Researcher: A helix-borne tyrosine marks the site of interest on our target, an anti-anti-sigma factor from Amycolatopsis. The binder is a nanobody, and numbering runs sequentially along each chain.

The target is: MTALRAIWTTPDPRTLRGALSGDLDQVTGDDLLTELTAQLTPGLDDVRLDCGTLGHCDSYGLSILLMIARRVRASGANLHLDERPPELERLLHQTRTLDFLTARAPAE

The starting nanobody is: EVQLLESGGGEVQPGGSLRLSCAASGFTVRTSILSWYRQAPGKQREWVSIIFLLGITIYAESVKGRFTISRDNAKNTLYLQMSSLRAEDTAVYYCARINFSARNIFSEKSQYWGQGTLVTVKP

Computed backbone of the complex, before any changes:
């Protein structure tokens, strides 16, 4: 189990980016959700989570990602999971969650 | 020992409703990712719905708006409430528990399955 870290940046005024490293699980997931929620501002178009150095993601961690997607979509933004490692890609495909996680917000 | 037992199937007229149950033992429903699948005669088993630990639910497009997945933690039981049933919903319905430890968590060998319950929607 590795502590999760997120480094938040704003590459442009309508994009929030979070670079994730460590494990996403029952120990770390609530803090990630809280941090992301605190970073959401009105007017964001995109929230990009860079998953390139994300470690293990268990069932609780997946549930946190789903909740993040719901909150990002409710704020009017689109969630992107960039640089997904093979293990995460397999998990999202196998659980049929990729479409839910990357669904575009409706035009209205 | 992980066991899943589906019940609640039967015959119903088009437009009717049924509630399927999946009684679980050997694990806790509250802390599991659980799903429903169905298999019509001569067809591949198809995914119907899934429920995640924090209550997010996802549905196949063909059943969205008509079916509701839920669970009762006190009874350790998963449900599928089906409404507005159509002839194409006729199938054996299975519940499944996702095994996060497996390399392929949707593989039939990697998931824990029940025996199924038959739903027949009369033409």
């Amino acid at each position: 189990m590795t502590a999760l870290r997120a480094i938040w940046t704003t590459p442009d005024p309508r994009t929030l980016r979070g670079a994730l490293s460590g494990d996403l699980d029952q120990v770390t997931g609530d803090d990630l959700l809280t941090e992301l929620t605190a970073q959401l501002t009105p007017g964001l178009d995109d929230v990009r989570l860079d998953c390139g150095t994300l470690g293990h993601c268990d069932s609780y961690g997946l549930s946190i990602l789903l909740m993040i997607a719901r909150r990002v979509r409710a704020s009017g933004a689109n969630l992107h999971l960039d640089e997904r490692p093979p293990e995460l890609e397999r998990l999202l495909h196998q659980t049929r969650t990729l479409d839910f996680l990357t669904a575009r917000a409706p035009a209205e | 020992e992980v066991q899943l037992l589906e019940s609640g199937g039967g015959e119903v007229q088009p437009g009717g409703s049924l509630r399927l149950s999946c009684a679980a033992s050997g694990f806790t429903v509250r802390t599991s990712i659980l799903s429903w699948y169905r298999q019509a005669p001569g067809k591949q088993r198809e995914w119907v719905s899934i429920i995640f630990l924090l209550g997010i639910t996802i549905y196949a497009e063909s059943v969205k708006g008509r079916f509701t997945i839920s669970r009762d933690n006190a009874k350790n039981t998963l449900y599928l409430q089906m409404s507005s049933l159509r002839a194409e919903d006729t199938a054996v319905y299975y519940c499944a528990r996702i095994n996060f430890s497996a390399r392929n968590i949707f593989s039939e060998k990697s998931q824990y399955w029940g025996q199924g319950t038959l739903v027949t929607v009369k033409p």

Modeller: Every structure and binding outcome here is computed, and none is measured. Each candidate is compared with the reference, the best design so far. Initially that is the start, which has no reliable placement on the target.

Researcher: What does L54S+I56E do in CDR2?

Modeller: It is predicted to bind more weakly. Two hydrophobic side chains become polar, but neither design docks convincingly, so contacts cannot explain the loss.

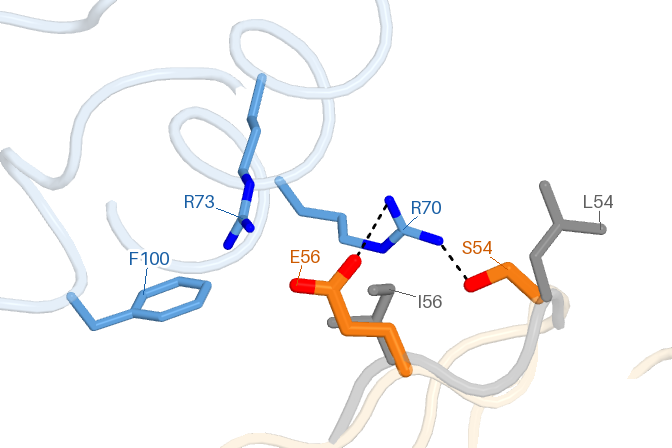
L54S+I56E with the old binder laid onto the new pose, showing old side chains in gray, new in orange, and target R70, R73 and F100 in blue. These views use one predicted model apiece and draw its polar contacts as dashes; the text follows the consensus of the predictions, so the two can differ.

Researcher: And F52Q, in the same loop?

Modeller: Predicted affinity falls. An amide replaces the aromatic ring, and the pose stays too uncertain to show why that matters.

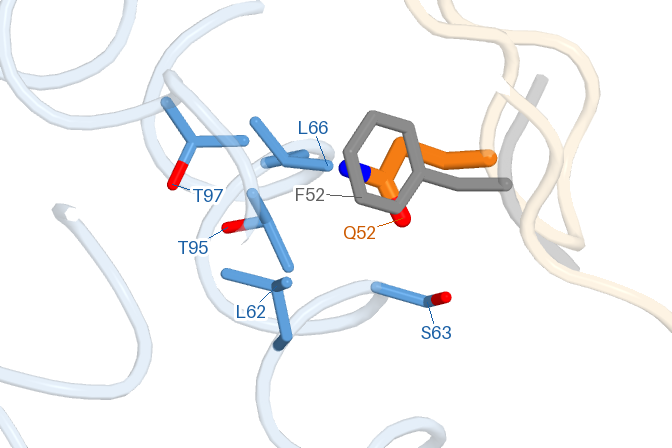
F52Q with target L62, S63, L66, T95 and T97.

Researcher: What about I56M+I58V?

Modeller: That candidate comes out behind in the prediction. Both CDR2 side chains remain hydrophobic but change shape, and there is still no trustworthy interface to interpret.

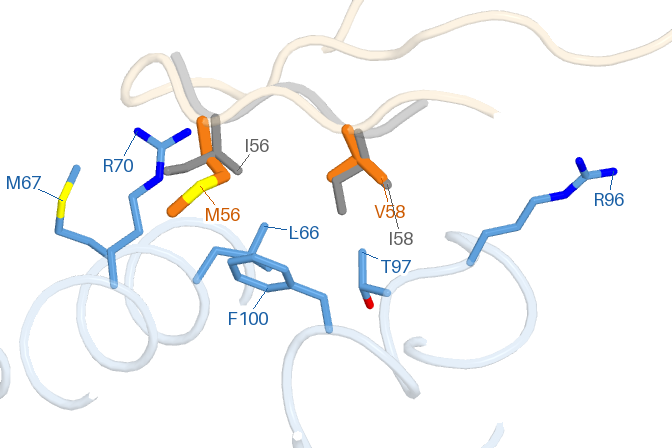
I56M+I58V with target L66, M67, R70, R96, T97 and F100.

Researcher: How does F52I fare?

Modeller: It is expected to be a weaker binder. Hydrophobicity alone seems insufficient here, though the placement remains unresolved.

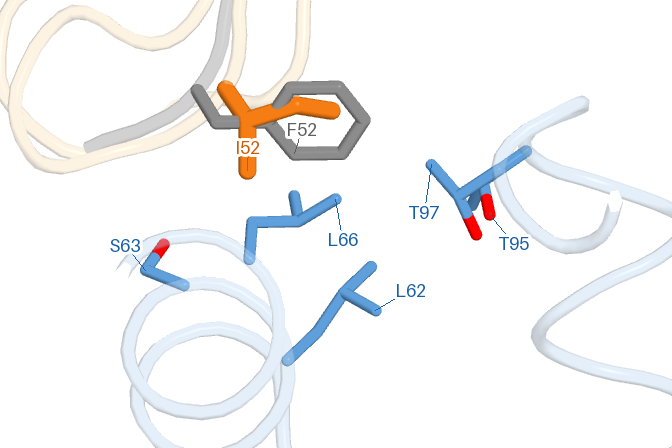
F52I with target L62, S63, L66, T95 and T97.

Researcher: And L54N+I58T?

Modeller: Predicted affinity rises, making this the reference. A credible pose appears, with binder N54 resting against target M67 and its backbone hydrogen-bonding to target R70. Binder T58 lies against target R96 and T97 and hydrogen-bonds to the backbone of target T95, which isoleucine's side chain cannot do. The substitutions arrive together, so neither takes sole credit.

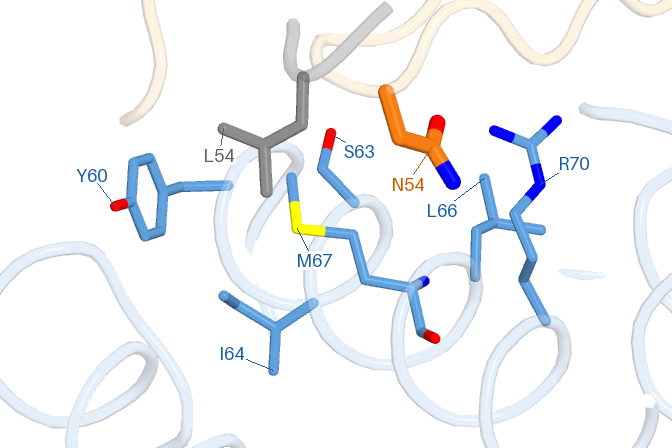
L54N with target Y60, S63, L66, M67 and R70.

Researcher: What follows from N54E?

Modeller: It is predicted to bind far more tightly and becomes the reference, keeping T58. Glutamate preserves asparagine's contacts and adds salt bridges to target R70 and R71, while the backbone of binder L53 gains a hydrogen bond to target S63. Matching a negative charge to those paired arginines probably drives the gain.

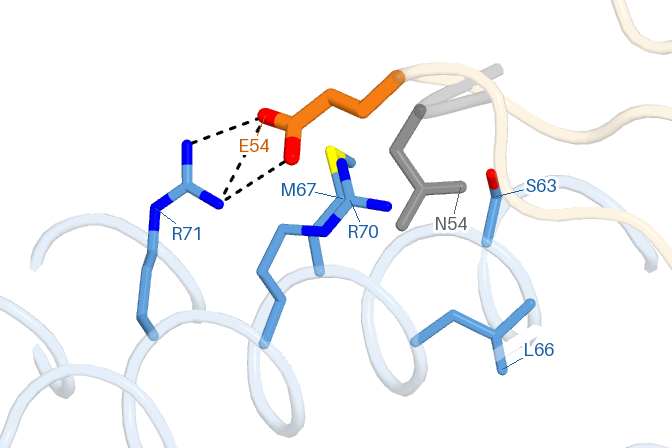
N54E with target M67, R70 and R71.

Researcher: In CDR3, what does R103K do?

Modeller: Predicted affinity is about the same, so the reference stands. The arginine touches and hydrogen-bonds to target H56, whereas lysine finds no lasting partner. That contact apparently contributes little.

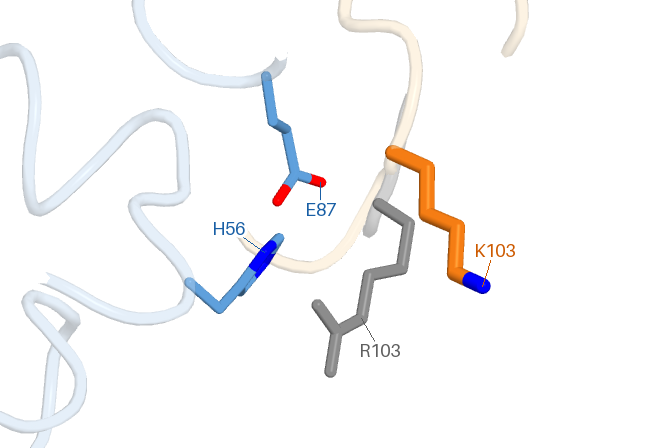
R103K with target H56 and E87.

Researcher: How about L53K+F100Y?

Modeller: Predicted affinity falls sharply, and the pose becomes unreliable. In the reference, binder L53 nestles against target Y60, S63 and M67, and binder F100 meets target Q26 and Y60. A charge on that largely nonpolar patch could be costly, but tyrosine's added hydroxyl may also matter.

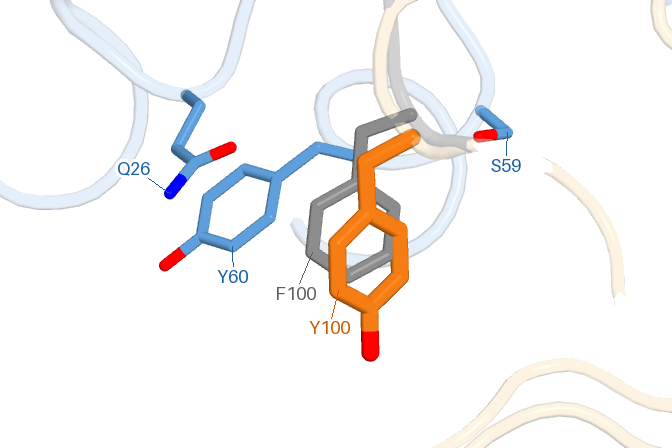
Binder F100Y with target Q26, S59 and Y60.

Researcher: And F52E?

Modeller: It comes out far behind in the prediction, with no dependable placement. Binder F52 sits against target L62, S63, L66 and T97, where a carboxylate would probably shed water without finding a countercharge. Since glutamine and isoleucine also lose, the broad aromatic ring seems to count.

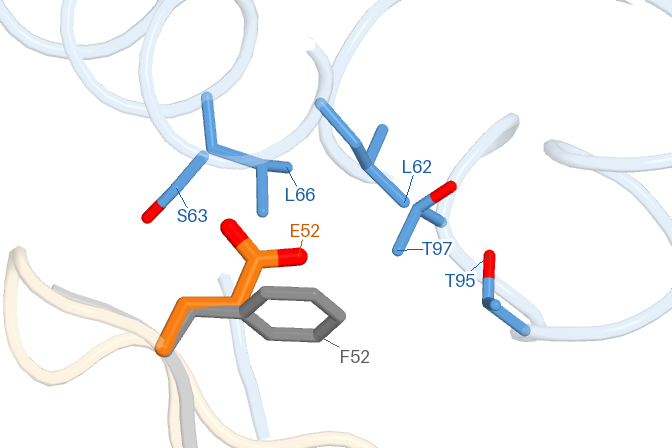
F52E laid onto the earlier design's pose, with target L62, S63, L66, T95 and T97.

Researcher: What happens with I33N+R103S?

Modeller: Predicted affinity decreases. In CDR1, binder I33 leans on target S59, while asparagine hydrogen-bonds to that residue's backbone and to target S63. Binder S103 gives up target H56 and only grazes target E87. Elsewhere, binder L53 loses its bond to target S63, binder E54 its bridge to target R71, and binder F100 its contact with target Q26. The new bonds apparently cannot offset those losses.

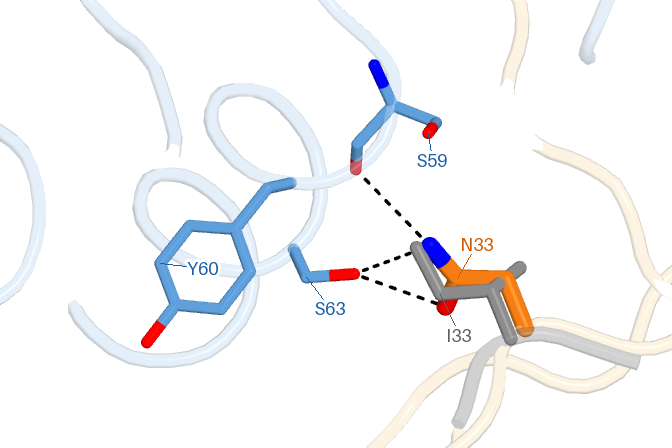
I33N with target S59, Y60 and S63.

Researcher: And F100P+Q111N, both in CDR3?

Modeller: The prediction is roughly level, so neither is kept. Proline retains the ring's contacts with target Q26 and Y60 and adds backbone hydrogen bonds with target S59 and Y60. Binder A102 also bonds to S59, and binder R103 reaches target D58. Against that, binder L53 loses its bond to target S63 and binder F106 leaves target T95, so the effects may cancel. Binder position 111 has no consistent contact either way.

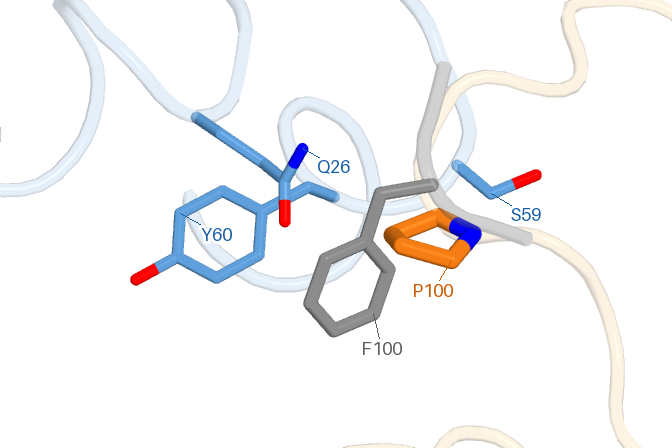
Binder F100P with target Q26, S59 and Y60.

Researcher: What does F52V+L53F give?

Modeller: It is expected to be a much weaker binder, and it no longer docks convincingly. Valine may underfill the space by target L62 and L66, while phenylalanine may crowd target Y60 and M67. Their effects cannot be separated.

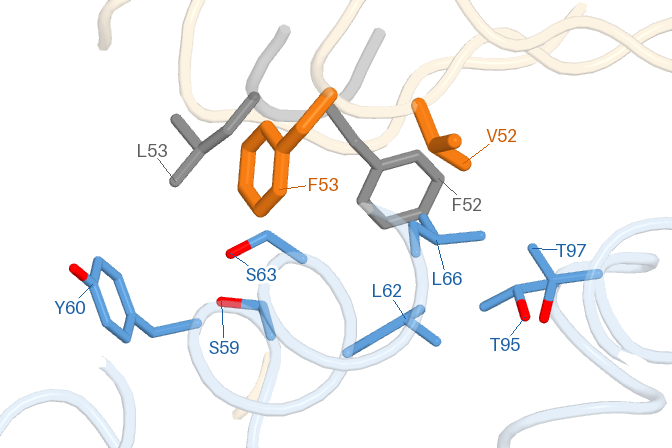
F52V+L53F with target Y60, L62, S63, L66 and T97.

Researcher: And L53D alone?

Modeller: Predicted affinity decreases steeply, leaving no credible pose. Leucine's fit against target Y60, S63 and M67 seems to need a nonpolar side chain, which agrees with the lysine candidate.

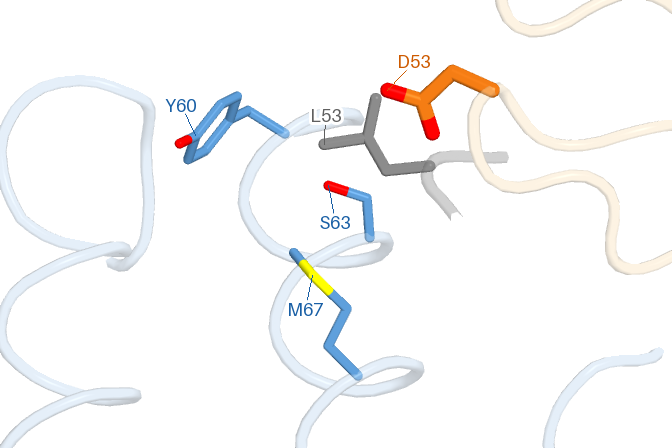
L53D with target Y60, S63 and M67.

Researcher: How does I56E+Y59A compare?

Modeller: It is predicted to bind far more weakly. Binder E56 keeps isoleucine's contacts with target L66, R70 and F100, and adds a salt bridge to R70. Binder Y59 only brushes target R96, whereas A59 bonds to it through the backbone. Binder E61 and K64 also approach R96, the lysine bringing a like charge. Burying an acid beside hydrophobic residues may outweigh the new bonds, but losing tyrosine could contribute too.

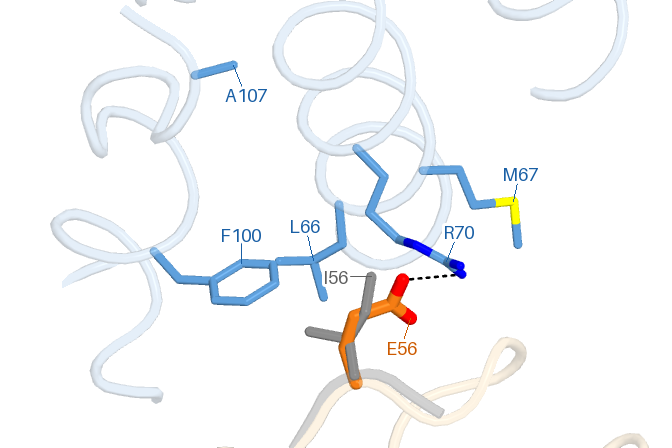
I56E with target L66, M67, R70 and F100.

Researcher: What about E54D?

Modeller: It comes out behind in the prediction. Aspartate keeps the contact with target M67 and the backbone bond to target R70, but the salt bridges to R70 and R71 vanish, and binder F100 leaves target Q26. One methylene shorter, the acid probably cannot reach the arginines.

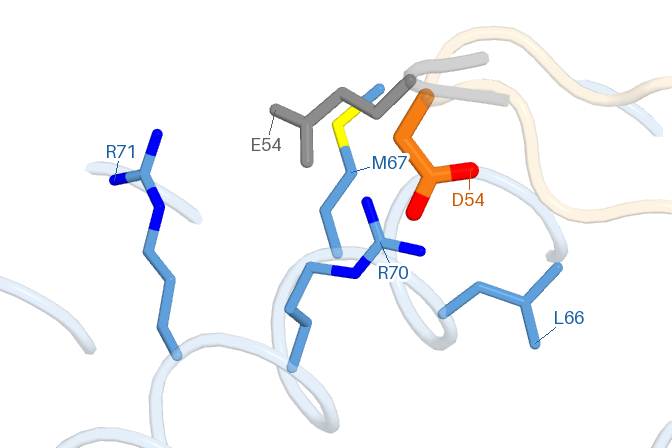
E54D with target M67, R70 and R71.

Researcher: And N99P in CDR3?

Modeller: Predicted affinity increases, and this becomes the reference. Both side chains merely skim target S59, but their neighbours change. Binder F100 and A102 gain backbone-to-backbone hydrogen bonds with target Y60 and S59 respectively, binder R103 meets target D58, and binder F106 leaves target T95. Proline may stiffen the loop in a suitable shape. Similar bonds bring no net gain in F100P+Q111N, so they may be only part of the explanation.

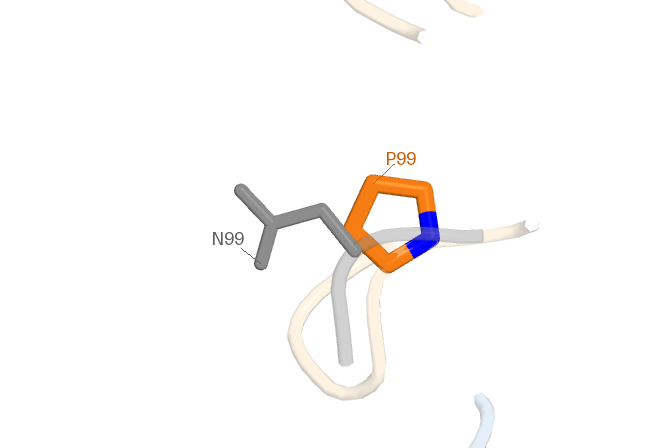
N99P, with no target residue close enough to be drawn.

Researcher: Which design is best overall?

Modeller: The one carrying L54E+I58T+N99P, which has a confidently modelled interface and is predicted to bind far more tightly than the start.

Its sequence is: EVQLLESGGGEVQPGGSLRLSCAASGFTVRTSILSWYRQAPGKQREWVSIIFLEGITTYAESVKGRFTISRDNAKNTLYLQMSSLRAEDTAVYYCARIPFSARNIFSEKSQYWGQGTLVTVKP

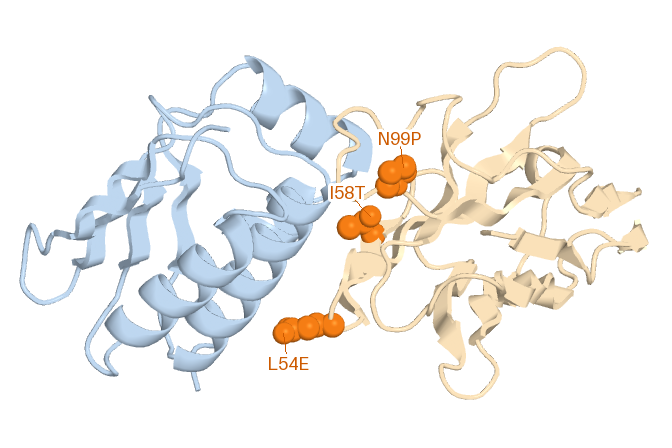
The whole final complex, with the target pale blue, the binder pale orange and side chains that differ from the start as orange spheres.

Researcher: What does this target want from a binder?

Modeller: The predictions favor a hydrophobic CDR2 core against the target helix bearing L62, L66 and M67: aromatic F52, aliphatic L53 and probably I56. Beside it, they favor an acid at binder position 54 long enough to reach target R70 and R71. Binder T58 offers a hydroxyl to the backbone of target T95, though its benefit is never isolated. In CDR3, they favor proline at 99 and backbone pairing with target S59 and Y60, while positions 100 and 103 tolerate some change.

They disfavor replacing the binder's ring at 52, shortening the acid at 54, and placing charge at 53 or, less certainly, 56, even when that charge gains a salt bridge.